# Fitting a nanobody to ribosomal protein eL31

An arginine on a β-strand of eL31, a large ribosomal subunit protein from *Dictyostelium discoideum*, offers a binder a charged tip, a long hydrocarbon stem and a backbone available for hydrogen bonding. Around it, lysines mingle with hydrophobic side chains.

Target sequence: MSSSEAVTREYTINLHKRLYGTTFKDRAPKAVKQVKLFAQKIMGTKDVRIDNKLNKFLWSQGIKNVPHRVRVTLSRKRNEDENATEKLYTVASLVIVKSFKGLQTKKVADN

Starting nanobody: EVQLVESGGGLVQAGGSLRLSCAASGFDFDLYLFGWYRQAPGKQRVVVASIYPFGRTDYPDSVKGRFTISRDNAKNTVYLQMNSLKPEDTAVYYCAKEDIDTDEPDHWGQGTQVTVSS

Backbone model:
């Protein structure tokens, strides 16, 4: 297996900072958008897919309230569809943590 | 220990070019976002280029098209190519390692002086 197909990294995203100045009525959908933008910049792919558990987490406090931080894995993968416009995509998945204290960006081992 | 060491600054005529280098050590280079900042006398330090782990770059309008940031992960080095230099580009240029969680620099180099004469 090519090592380029299994690049996974783990990050904490500060949603409070990234949503600063936005109105409360749009915070959950804007949080999803901010996670996608973060992943696009960090992993270098336009196509970012949010895992269902992560999406549920971002909406878990309703549309007006979002968690201040979220821990995610970002997995950069090759698109197997030969007709795809984008050759690479990233899947963002929830990492459940009890505390964000001391967590750092790290590489996640393949398989 | 995290270290960032800038080099390549100097005196250059307006319209000229310089290439700055930033050698990094003491951490896993591949994971991090880097930026070049500059500080003119009496001014605040401001970002002039950013580069993400997989090569995405961002520039303010003031330098877009003239400055190019790049990285060489094999050499743990960040570069800033500065073309079409103007006297207003005169400043101390700093390399910074950025904390991805806060999008703020957490380590700086000592800086390298760039002086553009008219």

All structures and effects on binding here are computed rather than measured, and may be mistaken. Residues are numbered sequentially along each chain, with no antibody scheme.

The arginine is target Arg9. In the binder's first recognition loop, CDR1, Asp30 hydrogen-bonds to it and Leu31 rests against it, while Asp28 and Asp30 form salt bridges with target Lys107. From CDR2, Phe54 also reaches Arg9, and Tyr52 and Arg56 lie against target Lys41. In CDR3, Ile100 meets target Tyr11, Phe38 and Ile42.

Each step makes substitutions in the best binder so far, the parent sequence, and is judged against it.

## The surface around target Arg9

Step 1. On a first computed look, L31Q/F54Q/R56Y seems to hurt binding badly. In the parent, Leu31 touches target Arg9, Thr105, Lys106 and Lys107, Phe54 sits among target Val7, Arg9, Met43 and Arg76, and Arg56 leans on target Lys41. The variant cannot be placed reliably. Trading hydrophobic groups for amides may be responsible, but this step cannot separate the substitutions.

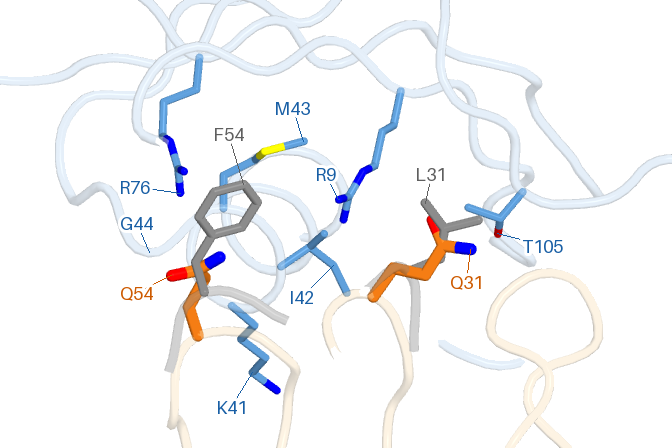
F54Q and L31Q near target Arg9, Met43, Arg76 and Thr105, with old side chains gray, new ones orange and target residues blue. Each close-up shows one of several predicted models, with close polar atoms joined by dashes; the text counts only contacts that most of the models share.

Step 2. The F54D variant shows greatly reduced predicted binding. No dependable complex emerges. Aspartate might seem a good partner for target Arg9 and Arg76, but it probably cannot replace the ring's packing against them and against Val7 and Met43.

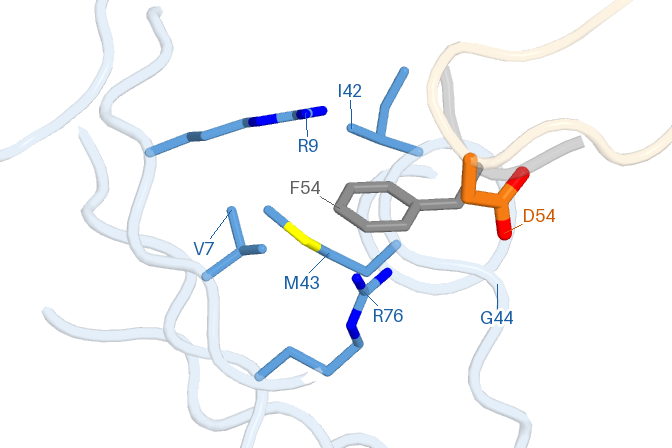
F54D among target Val7, Arg9, Met43 and Arg76.

Step 3. In silico, F54E should lower affinity sharply. Glutamate reaches farther than aspartate, yet the binder again finds no settled position. The two results suggest that this site values a broad nonpolar surface above a complementary charge.

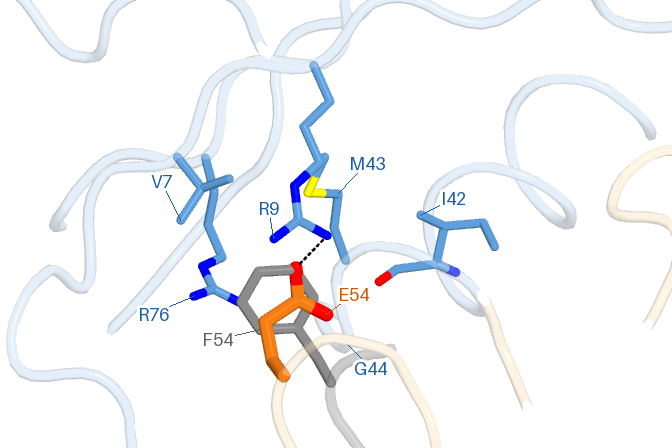
F54E among target Val7, Arg9, Met43 and Arg76.

Step 4. As modelled, L31Y seems to hurt binding severely. Leucine fits between target Arg9 and the Thr105–Lys107 loop. A longer, rigid tyrosine may crowd that space, though there is no trustworthy structure to confirm it. The starting nanobody remains the parent sequence.

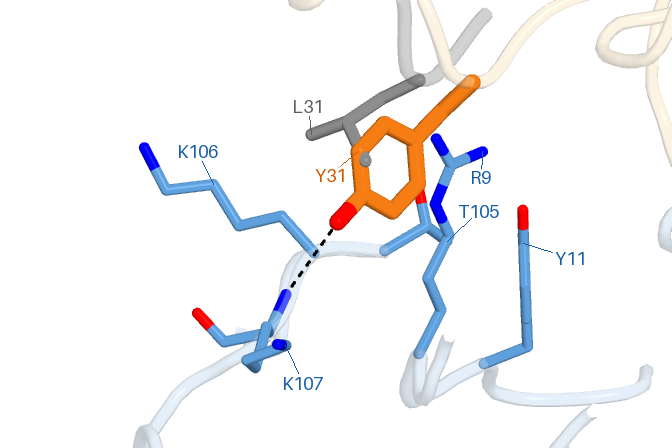
L31Y beside target Arg9, Tyr11 and Thr105 through Lys107.

## Near target Lys41 and Lys107

Step 5. The R56S/E98L/E104R variant shows slightly improved predicted binding and becomes the parent sequence. Serine gives up the arginine's contact with target Lys41, and CDR3 positions 98 and 104 make no lasting contact before or after. The contacts do not explain the gain, and no single substitution can claim it.

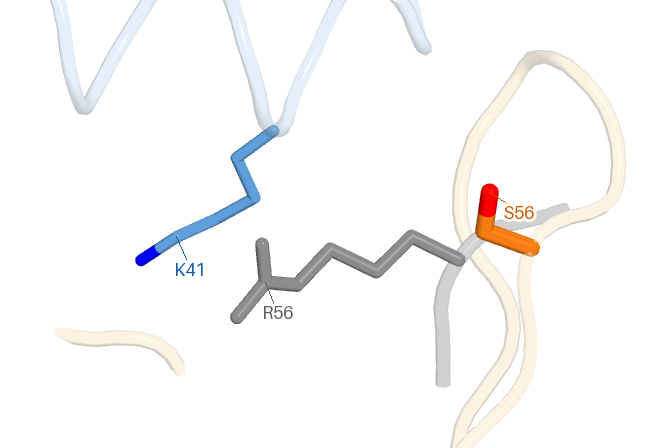
R56S beside target Lys41.

Step 6. By calculation, D103G should leave affinity about the same, and it is not kept. In the parent, CDR3 Asp103 forms a salt bridge with target Lys41. Glycine removes it, and binder Asp101 lets go of target Asn14 and Arg18. New packing, of binder Asp28 on target Lys107 and binder Ile100 on target Thr105, may compensate.

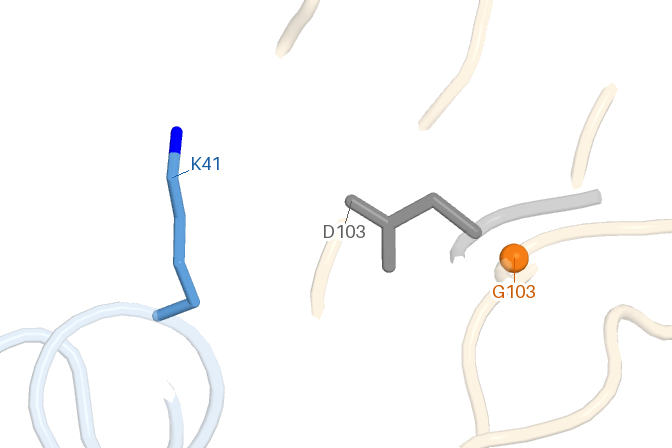
D103G beside target Lys41.

Step 7. Y32S seems to hurt binding in the model and is set aside. Tyr32 of CDR1 only grazes target Thr105, and serine holds no contact there. Nearby, binder Asp28 loses its salt bridge to target Lys107, and Leu31 parts from target Arg9 and Lys106. The ring may therefore brace its own loop.

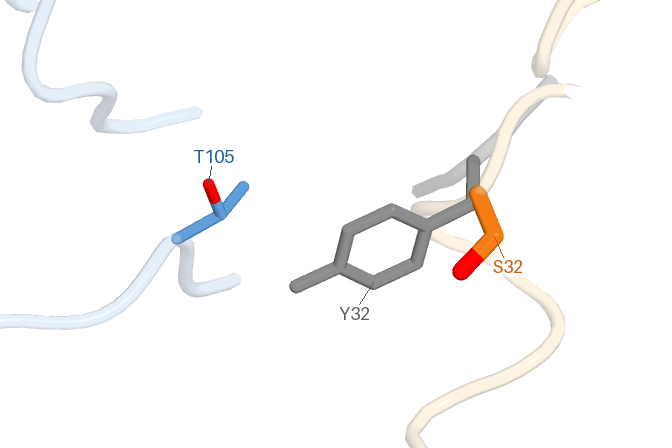
Y32S beside target Thr105.

Step 8. The D28T variant shows reduced predicted binding, so aspartate stays. Neutral threonine merely brushes target Lys107, where the carboxylate made a salt bridge. CDR3 also shifts, gaining contact with target Lys17 and Arg18 while losing it with Phe38 and Asn14. The missing charge pair is the simplest explanation.

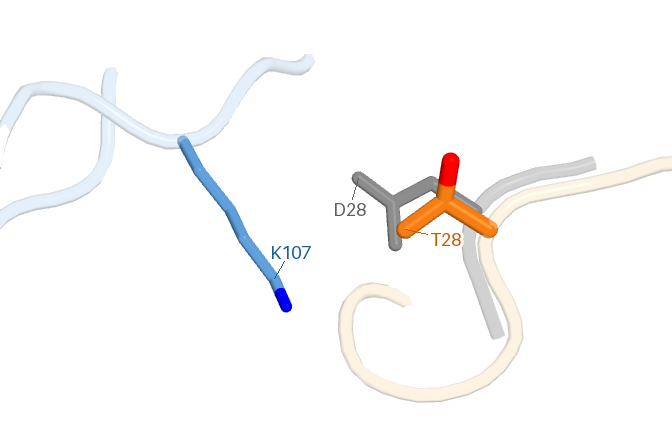
D28T beside target Lys107.

## Target Tyr11 and the neighboring helix

Step 9. In silico, I100H should raise affinity, and it is carried forward. Histidine keeps isoleucine's packing against target Tyr11 and Phe38 and its backbone hydrogen bond to Arg18. It gives up target Ile42 but adds a hydrogen bond to the backbone of Thr12. A ring that can both pack and bond apparently suits this partly polar spot.

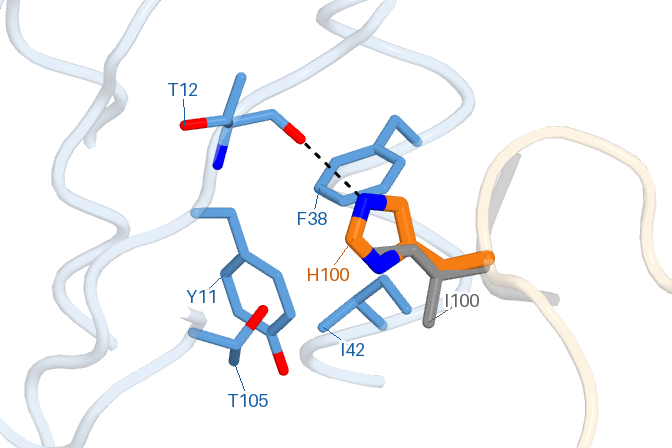
I100H among target Tyr11, Thr12, Phe38 and Ile42.

Step 10. As modelled, S56I seems to help binding, and it joins the parent sequence. Serine had no stable partner, whereas isoleucine lies against target Lys41 and Gly44 at the end of the helix. The added packing is the likely benefit, since much of a lysine side chain is hydrocarbon.

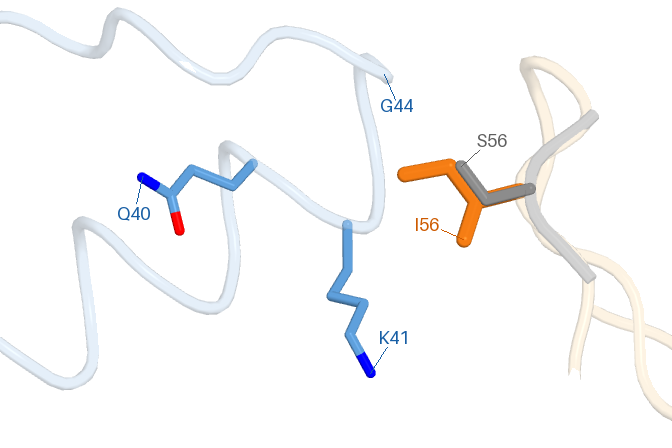
S56I near target Gln40, Lys41 and Gly44.

## Across the binder's loops

Step 11. The D30Y/L31Q/F54Y variant shows far weaker predicted binding and is discarded. It removes the charge that pairs with target Lys107, puts an amide in place of leucine beside target Arg9, and adds a hydroxyl to the ring near target Met43. No credible arrangement results, and any of these changes could be at fault.

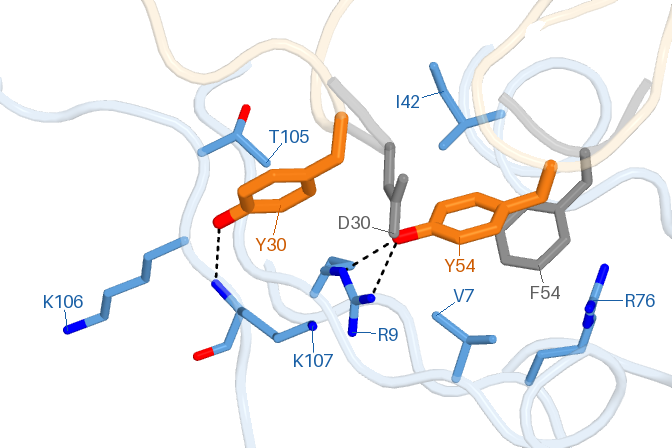
F54Y and D30Y near target Val7, Arg9, Arg76 and Lys107.

Step 12. By calculation, Y32T/P53M/D101L should lower affinity steeply, and it is dropped. In the parent, Tyr32 touches target Thr105, Pro53 touches target Ile42, and Asp101 packs against target Asn14 and bonds to its backbone. Leucine's side chain cannot make that bond, and losing proline may loosen CDR2. Without a reliable complex, these remain conjectures.

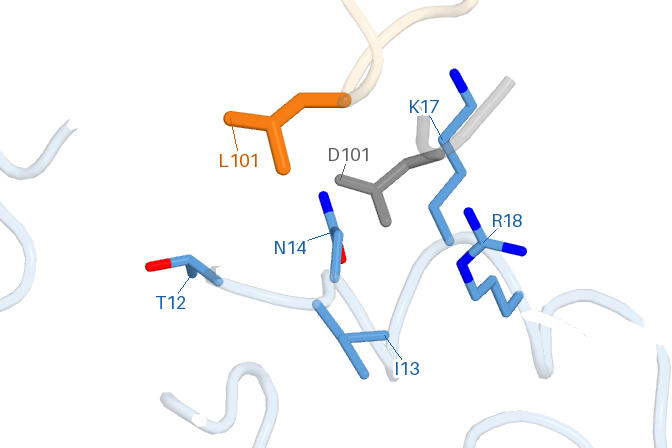
D101L near target Asn14, Lys17 and Arg18.

Step 13. F34M seems to hurt binding in the model and is not retained. Neither side chain steadily touches the target, yet binder Asp28 loses its hold on target Lys107, and Asp30 stops packing there. New contacts with target Arg9, Arg18 and Ile42 apparently fall short of compensating. Binder Phe34 may support CDR1 from beneath.

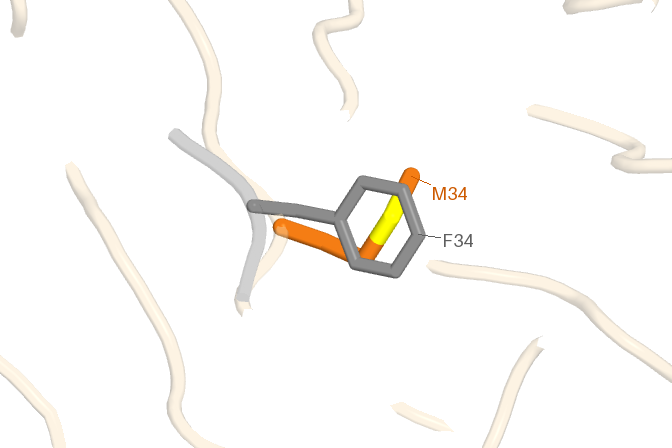
F34M, with no target residue close enough to be drawn.

Step 14. The H100D variant shows greatly reduced predicted binding, so histidine stays. Aspartate still touches target Tyr11 and bonds to Thr105, but loses Phe38 and the hydrogen bonds to Thr12 and Arg18. Other loops shift too, with binder Phe54 leaving target Val7. A small charged group seems a poor match for this aromatic patch.

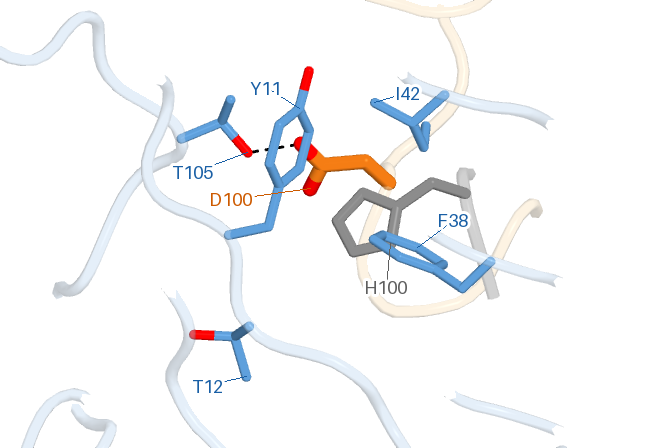
H100D among target Tyr11, Thr12, Phe38 and Thr105.

Step 15. In silico, L33I should raise affinity slightly, and it enters the parent sequence. Leucine at this CDR1 position scarcely reaches target Ile42, while isoleucine settles against it. Because the two are isomers, the small gain probably comes from shape, with the branch now nearer the backbone.

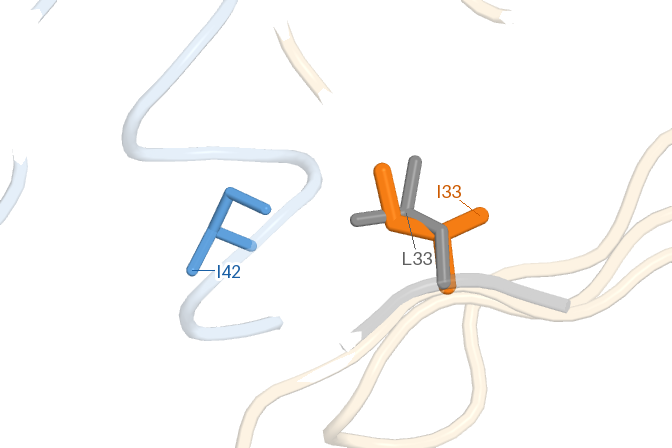
L33I beside target Ile42.

Step 16. As modelled, I33G/I56S/H100I seems to hurt binding badly and is rejected. Glycine abandons target Ile42, and serine exchanges packing on target Lys41 and Gly44 for a hydrogen bond to the Lys41 backbone. Binder Ile100 meets target Tyr11 and Ile42 but lacks histidine's hydrogen bonds and its contact with target Phe38. Binder Arg104 also approaches the like-charged target Lys17. The cost is probably shared among these changes.

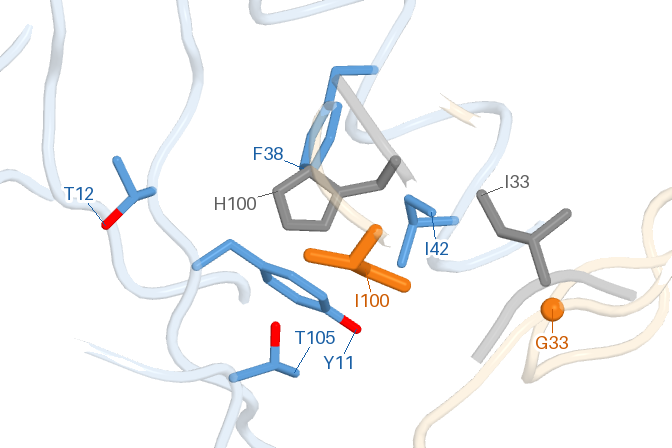
H100I and I33G near target Tyr11, Thr12, Phe38 and Ile42.

Step 17. The D30W/L31Y/F54W variant shows much weaker predicted binding, leaving the parent unchanged. Each substitution enlarges a residue that meets target Arg9, and D30W also removes a charge partner of target Lys107. Crowding is plausible, but the variant's placement is too uncertain to tell.

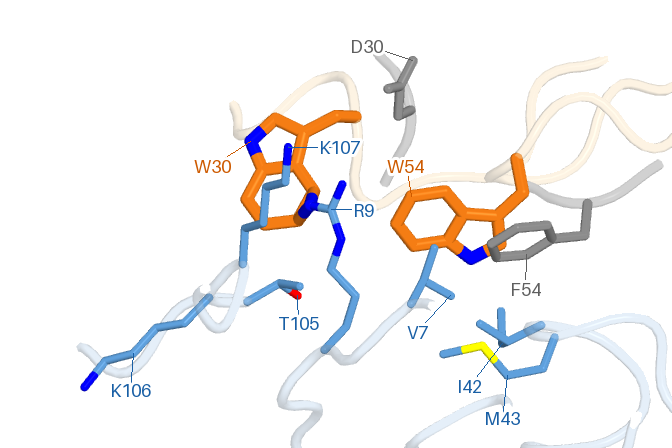
F54W and D30W near target Val7, Arg9, Met43 and Lys107.

## The whole interface

The best design is the one from step 15. It differs from the start by L33I/R56I/E98L/I100H/E104R and is predicted to bind far better, with a confidently modelled interface.

Final sequence: EVQLVESGGGLVQAGGSLRLSCAASGFDFDLYIFGWYRQAPGKQRVVVASIYPFGITDYPDSVKGRFTISRDNAKNTVYLQMNSLKPEDTAVYYCAKLDHDTDRPDHWGQGTQVTVSS

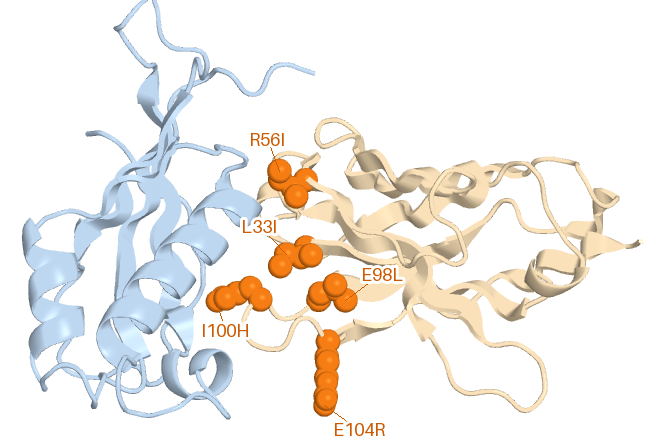
The final complex, with the target pale blue, the binder pale orange and side chains that differ from the start as orange spheres.

The predictions favor a binder that flanks target Arg9 with leucine at position 31 and phenylalanine at 54, and meets target Lys107 with aspartates at 28 and 30, although Asp30 is never changed alone. Along the target helix they favor branched hydrophobic side chains: isoleucine at 56 against Lys41 and, by a small margin, at 33 against Ile42. At binder position 100 they prefer histidine, which packs against target Tyr11 and Phe38 while bonding to the Thr12 backbone.

They disfavor acids at binder positions 54 and 100, despite the target's many positive charges, and tyrosine at 31. They also caution against replacing the rings of binder Tyr32 and Phe34, which touch the target little or not at all but may hold CDR1 in shape.